Ranked variants of an antibody Fv designed against Trichococcus ArsD

The target was ArsD, the trans-acting repressor of the arsenical resistance operon, from Trichococcus: MDIEYYVFDKTNAQSEKVEVAIEIMRSLSMYKDLFKDSNNYFLYSLKHSQKEFKENKDVWNLIETHGMDILPVVCIDKKIYKTKDVLSVEEMGALTNSAISYQIDDTSS

The starting antibody Fv had these heavy and light variable domains: VH: QVQLQESGPGLVKPSQTLSLTCSFSGFSLSSRGMGVGWIRQPSGKGLEWLAHILWDDSKIYNPSLKSRLTISKDTSKNQVSLKITSVTAADTAVYFCAHYLRFHSFFPYWGQGTLVTVSS VL: DIQMTQSTSSLSASVGDRVTITCRASQSISKYLNWYQQKPGKAVKLLIYYASRLISGVPSRFSGSGSGTDYTLTISSLQQEDFATYFCQQSYTSRTTFGQGTKLEIK

Computed backbone of the complex, before any changes:
Amino acid sequence: MDIEYYVFDKTNAQSEKVEVAIEIMRSLSMYKDLFKDSNNYFLYSLKHSQKEFKENKDVWNLIETHGMDILPVVCIDKKIYKTKDVLSVEEMGALTNSAISYQIDDTSS
Amino acid sequence: QVQLQESGPGLVKPSQTLSLTCSFSGFSLSSRGMGVGWIRQPSGKGLEWLAHILWDDSKIYNPSLKSRLTISKDTSKNQVSLKITSVTAADTAVYFCAHYLRFHSFFPYWGQGTLVTVSS
Amino acid sequence: DIQMTQSTSSLSASVGDRVTITCRASQSISKYLNWYQQKPGKAVKLLIYYASRLISGVPSRFSGSGSGTDYTLTISSLQQEDFATYFCQQSYTSRTTFGQGTKLEIK
Repeated sequence: MDIEYYVFDKTNAQSEKVEVAIEIMRSLSMYKDLFKDSNNYFLYSLKHSQKEFKENKDVWNLIETHGMDILPVVCIDKKIYKTKDVLSVEEMGALTNSAISYQIDDTSS
Repeated sequence: QVQLQESGPGLVKPSQTLSLTCSFSGFSLSSRGMGVGWIRQPSGKGLEWLAHILWDDSKIYNPSLKSRLTISKDTSKNQVSLKITSVTAADTAVYFCAHYLRFHSFFPYWGQGTLVTVSS
Repeated sequence: DIQMTQSTSSLSASVGDRVTITCRASQSISKYLNWYQQKPGKAVKLLIYYASRLISGVPSRFSGSGSGTDYTLTISSLQQEDFATYFCQQSYTSRTTFGQGTKLEIK
């Protein structure tokens, strides 16, 4: 399964939810060989991945029609799955059959 | 390739502070979801989790030992340190550091361990 | 906190035997249960996560099962290299805990 994120470049306007989702994807991709994981993970940002944005005609058409406010966009197997949002921890775990556990009892910084 | 190595004093006198350092490579604590934990094993006994530290400097401690434990990181040096105050013979163990994956809550890669003996 | 109990501290078996190691949690942990293998002089090795999922490179003779409070690690046909100590770990809470271990010895 191919999971693609089309996102803004990192700015203070990008939500904590989006930053966590990006880092979950990086962790899954980095440790793919540790898991028996056949999925592929792709992260595209406007500044660094303009080719990939333009090559996905569905995503690019949404941007041209609705502006940048449609980001982030999630594609699964080349098809738009979500707009204006990323996968939740629960969604990512279910789609990848992964036991992702984001601890909630971390109450101090 | 992820690698971790513990270094410590070998021998510590009772009531002193035990200081341990974990040096690692193959990942960075600047990356979200990355962590390092400490686990110890007294001779002939099981594994006891002590603490772990996350990329965001969050620290989680074993509550039975929390008053004596301090975990810290130096992200630029790829090092994590653990201090245990007021040691007794009960703190004699092999000490392991291990890479912690926050999003899976397990330890996929471990150091070989270092023996610390508390003896007068 | 959640206590993990491995009721058998030592188990004797022969090559070719089917071996089952158990782990019990003091409360339900919803399959957030991992298994580790420890051999003298070697780094601890993660074998199984989420009760039943094998880490890459772990032989298929290893399997895990369980739900709620009761979990098992099974070795279907024991090999010489499988003699080791096996630990369970709950990963349901951030204050993780290990079982006391089960040493698997040559009969």

The site combined a helical stretch of the target, including E23, I24, Y31, L34 and F35, with a loop around N97 to Q103. In the starting design, CDR-H3 reached both parts, CDR-H1 touched the helical stretch, and CDR-L2 lay against target L34, K36 and N97. Residues are numbered sequentially along each chain, not by an antibody convention. All structures and changes in binding were computed from predicted interfaces, and none was measured. Each candidate was made from and compared with the parent, the best design up to that point.

Heavy-chain R102Q came out level with the parent in the prediction. In CDR-H3, the arginine had hydrogen-bonded to the backbone of target S101 and Q103 and rested against Y102, whereas glutamine only grazed these residues. Those bonds apparently contributed little in this setting, and the parent was retained.

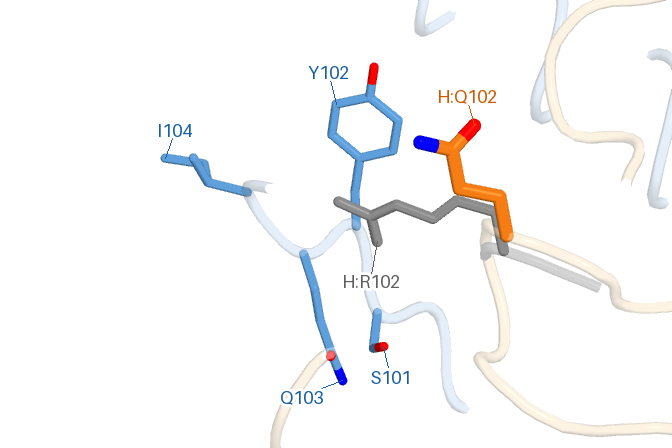
Heavy-chain R102Q is shown with the old side chain in gray, the new one in orange, and target S101, Y102, Q103 and I104 in blue. Only one of the repeated predictions is pictured each time, with dashes for its possible hydrogen bonds; only those that persist from model to model count as bonds in the text.

Heavy-chain P108G + light-chain S94G fell behind in the prediction and was dropped. The CDR-H3 proline had lain against target L34, while the CDR-L3 serine had no consistent contact. The candidate could not be placed reliably on the target, so its contacts were unknown. Glycine may have made either loop too flexible, but the effects could not be separated.

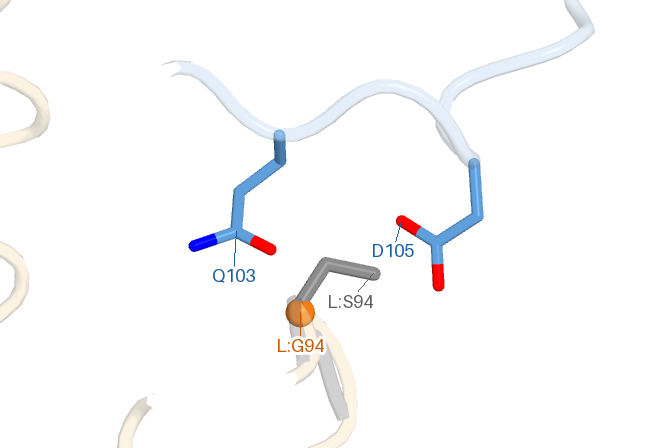
Light-chain S94G is overlaid on the parent's pose near target Q103 and D105.

For heavy-chain F103W + H104Y, the prediction was essentially unchanged. Tryptophan preserved the phenylalanine's contacts with target E23, I24 and Y102 and its backbone hydrogen bond to S101, and also reached V20. Tyrosine stayed on target F35, as histidine had, and added A99 and I100, while heavy-chain F106 picked up target L34. The larger rings touched more of the target without a predicted benefit and were not kept.

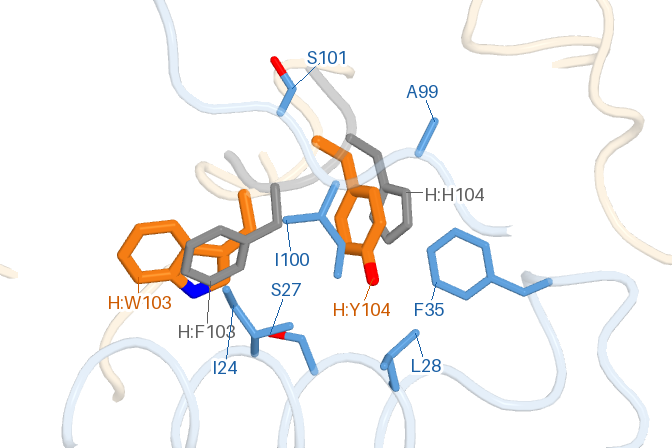
Heavy-chain F103W + H104Y is shown among target I24, S27, L28, F35, A99, I100 and S101.

Heavy-chain S58D came out neither ahead nor behind in the prediction. This CDR-H2 position had no lasting contact with the target as serine or as aspartate, which probably explains why the added charge made no difference. Serine stayed.

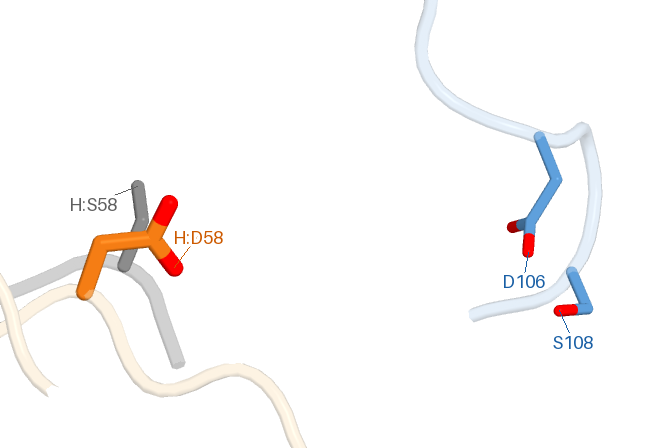
Heavy-chain S58D is shown with target D106 and S108.

The prediction put heavy-chain F103N + P108R far behind the parent, and the pair was discarded. The phenylalanine had bridged target E23 and I24 in the helix and Y102 in the loop, and the proline had touched target L34. No dependable binding arrangement emerged for the candidate. A polar amide and a long charged side chain would plausibly suit these largely nonpolar surroundings poorly, although either replacement could have caused most of the loss.

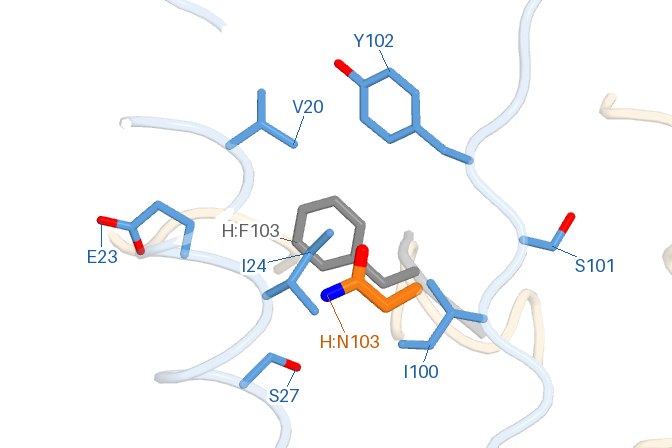
Heavy-chain F103N is superimposed on the parent's pose among target V20, E23, I24, S27, I100, S101 and Y102.

Heavy-chain F106T came out ahead in the prediction and became the parent. The CDR-H3 phenylalanine had pressed against target F35, which threonine only brushed. Around it, heavy-chain L101 gained contact with target F35, heavy-chain Y109 met target L34, and light-chain Y49 formed a hydrogen bond to the target F35 backbone. Heavy-chain F103 lost its contact with target E23. The bulky ring may have been crowding this patch, so that a smaller side chain let its neighbors settle onto the target.

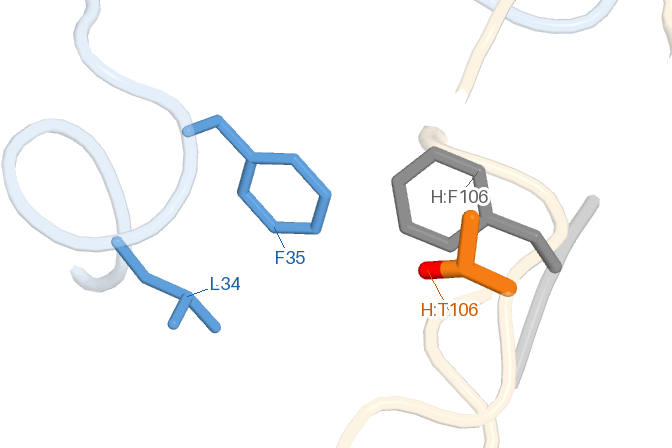
Heavy-chain F106T is shown beside target L34 and F35.

Light-chain Y49S tied with the new parent in the prediction and was not adopted. The framework tyrosine had contacted target F35 and A99 and hydrogen-bonded to the F35 backbone, while serine retained only the packing against F35. This suggested that the hydrogen bond was not by itself the source of the predicted gain from heavy-chain F106T.

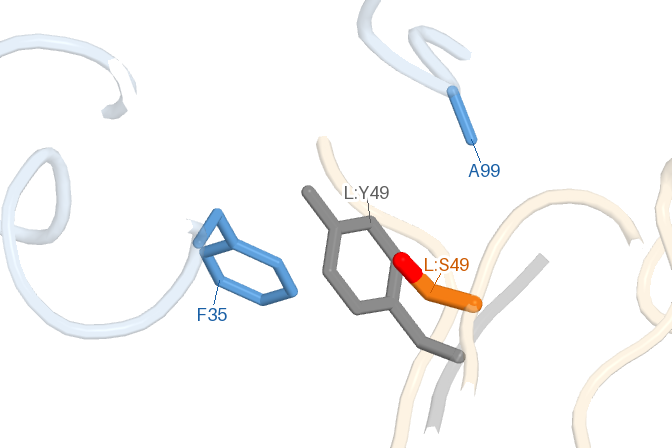
Light-chain Y49S appears next to target F35 and A99.

Heavy-chain H104R left the prediction about where it was. Arginine maintained the histidine's contact with target F35, lay against L28 and hydrogen-bonded to its backbone, and formed a salt bridge with D37. Elsewhere, light-chain L46 met target F35 and light-chain Y92 engaged target I104, while heavy-chain P108 came away from target L34. The cost of taking a charged group out of water may have offset the additions. Histidine was retained.

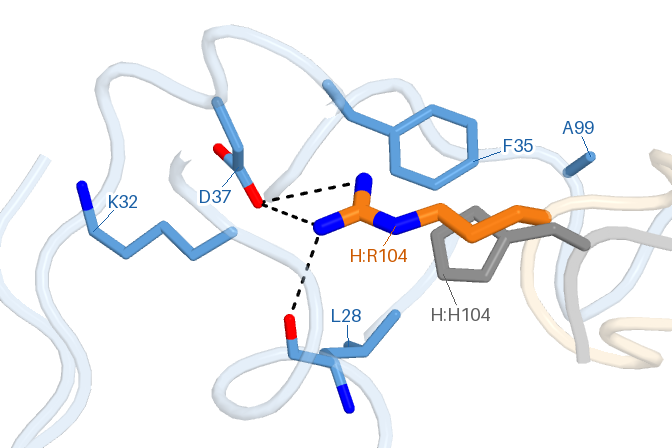
Heavy-chain H104R is shown with target L28, K32, F35, D37 and A99.

Heavy-chain H104L + light-chain Y92H came out even in the prediction and was set aside. Leucine took over the contact with target F35, and the new CDR-L3 histidine made a backbone hydrogen bond to target Q103, which the tyrosine had scarcely reached. Among other shifts, heavy-chain R32 gained a salt bridge with target E16, while heavy-chain L101 and F103 lost contact with target F35 and I24, respectively. Gains and losses appeared to balance.

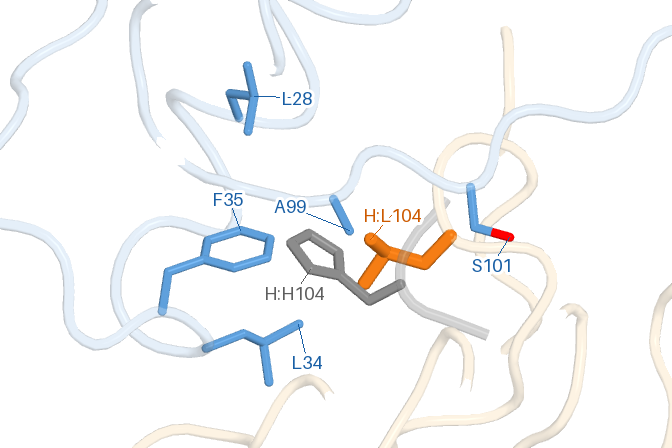
Heavy-chain H104L is shown among target L28, L34, F35, A99 and S101.

The prediction did not separate heavy-chain H99L from the parent. At the base of CDR-H3, histidine had hydrogen-bonded to target Y31, and leucine leaned against that residue instead. Tyrosine offers both a hydroxyl and a nonpolar ring, which may be why either partner served. The parent stood.

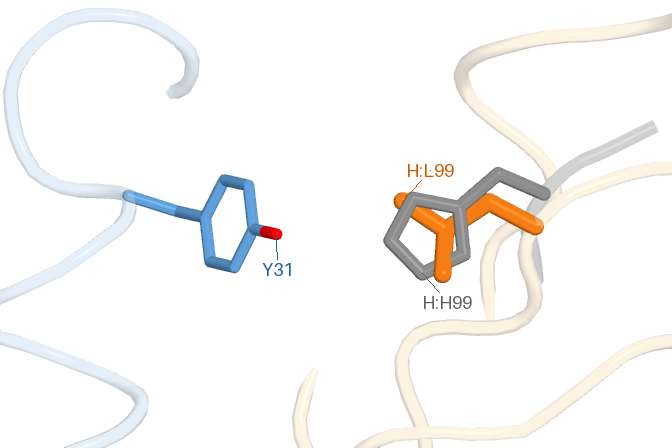
Heavy-chain H99L appears beside target Y31.

Light-chain S56E finished level in the prediction and was not carried forward. Both residues at this CDR-L2 position touched target L34 and K36 and shared a main-chain hydrogen bond with L34. Such a bond needs no particular side chain, and the glutamate formed no salt bridge with the nearby lysine.

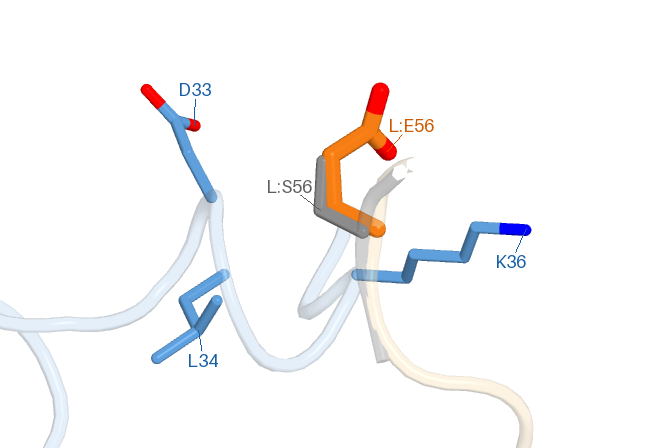
Light-chain S56E is shown with target D33, L34 and K36.

Heavy-chain R32I + F103V came out far ahead in the prediction, and both replacements joined heavy-chain F106T in the parent. In CDR-H1, arginine had contacted target V20 and formed a salt bridge with E23, whereas isoleucine simply rested on E23. In CDR-H3, valine kept the phenylalanine's contacts with target I24 and S27 and its backbone bond to S101, and added L28 and I100. Heavy-chain R102 took over the salt bridge with target E23, and heavy-chain M34 and H99 gained packing against target M30 and Y31, respectively. A compact, branched side chain may fit between the target's helix and loop better than a ring does. Neither replacement was tested alone, however, so the credit belonged to the pair.

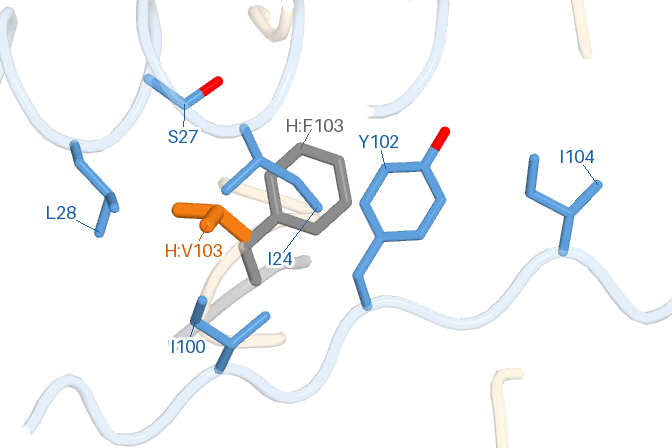
Heavy-chain F103V is shown among target I24, S27, L28, I100, Y102 and I104.

Heavy-chain R102I + H104W landed far behind this parent in the prediction and was rejected. The arginine had linked target E23, through the salt bridge, with Y102, through a hydrogen bond and packing. The histidine had touched target F35 and hydrogen-bonded to the A99 backbone. The candidate's position on the target was too uncertain to assign contacts. Loss of the arginine's polar interactions, crowding by tryptophan, or both could have been responsible. Glutamine had been tolerated at heavy-chain position 102, but in a parent whose arginine there lacked the salt bridge.

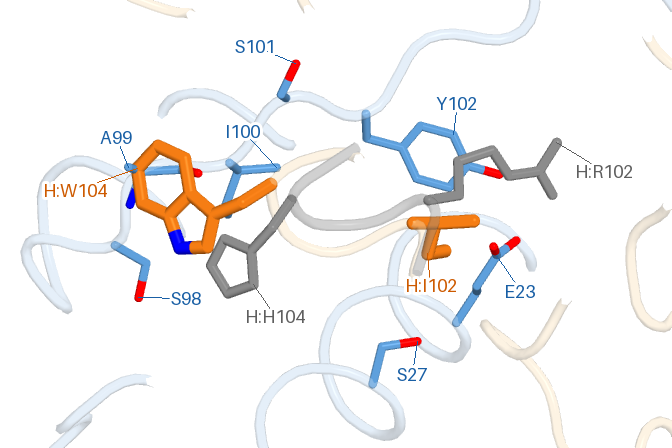
Heavy-chain R102I + H104W is overlaid on the parent's pose with target E23, S27 and S98 through Y102.

Light-chain R95N made no appreciable difference to the prediction. The CDR-L3 arginine had only skimmed target D106, and asparagine had no persistent contact. The opposite charges were probably too loosely associated to matter, and the parent was unchanged.

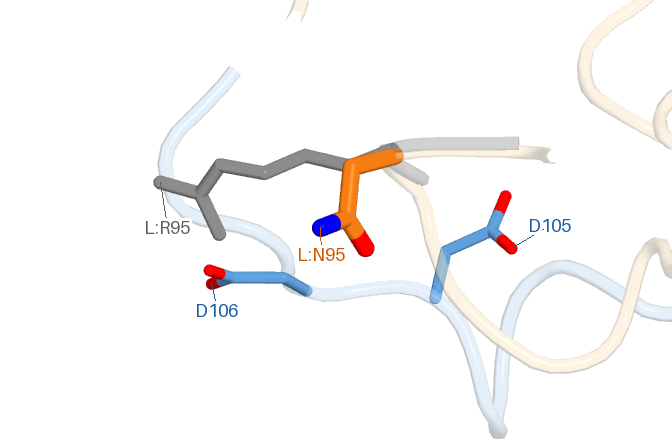
Light-chain R95N is shown near target D105 and D106.

Heavy-chain T106A came out on a par with the parent in the prediction, so threonine remained. In this parent, threonine sat against target F35, and alanine gave up that contact. Since threonine had outranked phenylalanine and alanine now matched threonine, small size seemed to matter more here than the hydroxyl or the direct contact.

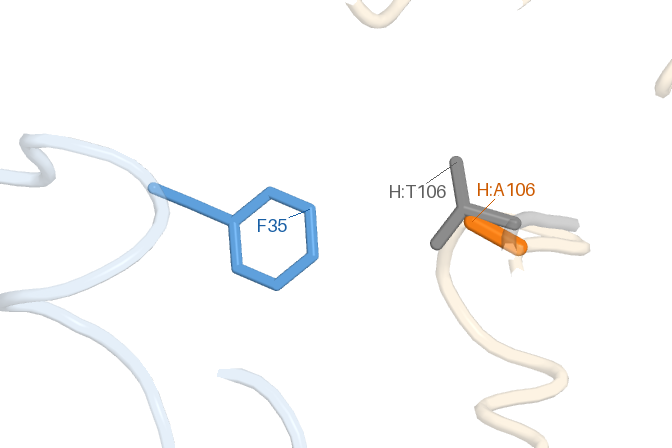
Heavy-chain T106A appears with target F35.

With heavy-chain F27W + light-chain L54D, the prediction held steady. The CDR-H1 phenylalanine had been at the fringe of target Y31, and tryptophan made only glancing contact with M30 and Y31. In CDR-L2, aspartate packed and formed a salt bridge with target K36, which leucine had hardly touched. Heavy-chain M34 also reached target S27, and light-chain S94 reached target D105. Salt bridges at the edge of an interface compete with water, which may have limited the value of this one. Neither replacement was kept.

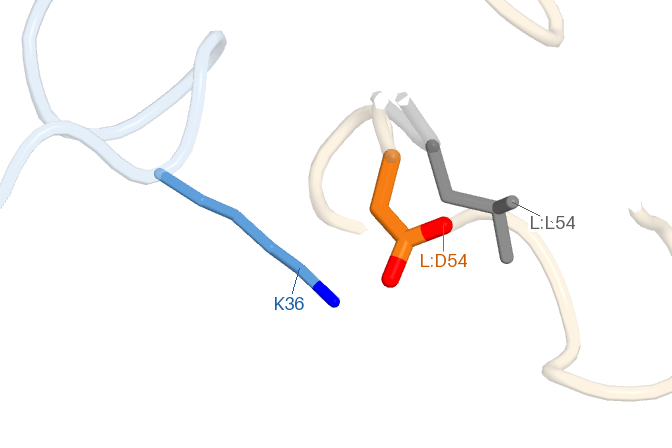
Light-chain L54D is shown beside target K36.

Light-chain Y92M matched the parent in the prediction and was not taken up. Tyrosine and methionine made the same backbone hydrogen bond to target Q103, suggesting that this CDR-L3 position acted mainly through its main chain.

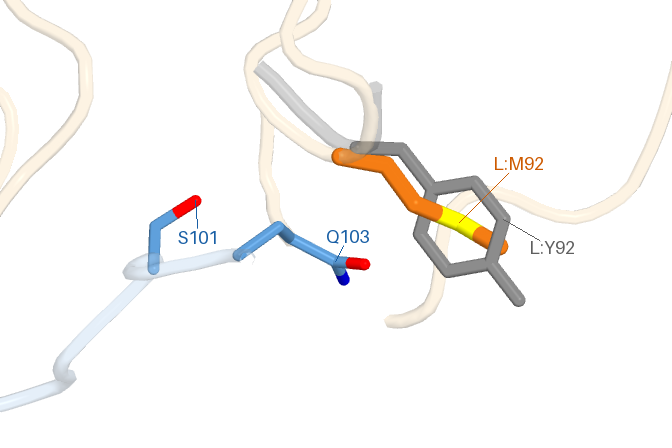
Light-chain Y92M is shown with target S101 and Q103.

The best design of the series carried heavy-chain R32I + F103V + F106T. It came out far ahead of the start in the prediction, and its interface was modelled with confidence. Its sequences were: VH: QVQLQESGPGLVKPSQTLSLTCSFSGFSLSSIGMGVGWIRQPSGKGLEWLAHILWDDSKIYNPSLKSRLTISKDTSKNQVSLKITSVTAADTAVYFCAHYLRVHSTFPYWGQGTLVTVSS VL: DIQMTQSTSSLSASVGDRVTITCRASQSISKYLNWYQQKPGKAVKLLIYYASRLISGVPSRFSGSGSGTDYTLTISSLQQEDFATYFCQQSYTSRTTFGQGTKLEIK

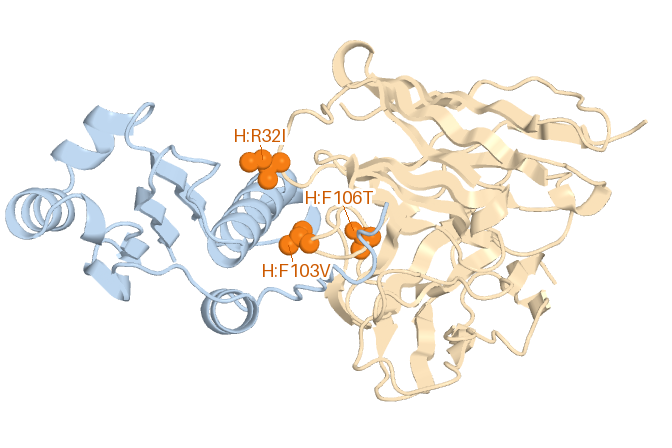
The whole final complex is shown with the target in pale blue, the binder in pale orange, and the side chains that differ from the start as orange spheres.

Overall, the predictions favored a binder whose CDR-H3 fitted closely between the target's helical stretch and its loop. The best design had a compact nonpolar valine at heavy-chain position 103, against target I24, S27, L28 and I100, together with isoleucine at heavy-chain position 32. A small residue, threonine or alanine, was favored at heavy-chain position 106. Target F35 was then surrounded by heavy-chain L101 and H104 and light-chain L46, Y49 and I55. Heavy-chain M34, H99 and L101 covered target Y31, and heavy-chain Y109 and light-chain I55 and S56 covered target L34. The polar contacts included heavy-chain R102 with target E23 and Y102, heavy-chain S105 and the V103 backbone with target S101, and light-chain R53 with target N97.

The predictions gave no reward for larger aromatic rings or for extra salt bridges to target K36 or D37. Heavy-chain position 104 accepted histidine, tyrosine, arginine or leucine in the settings tested. The changes to avoid were known only as pairs: glycines at heavy-chain position 108 and light-chain position 94, asparagine and arginine at heavy-chain positions 103 and 108, and isoleucine and tryptophan at heavy-chain positions 102 and 104. Predicted binding appeared to depend more on the fit of modestly sized side chains at the center of the site than on added contacts around its edge.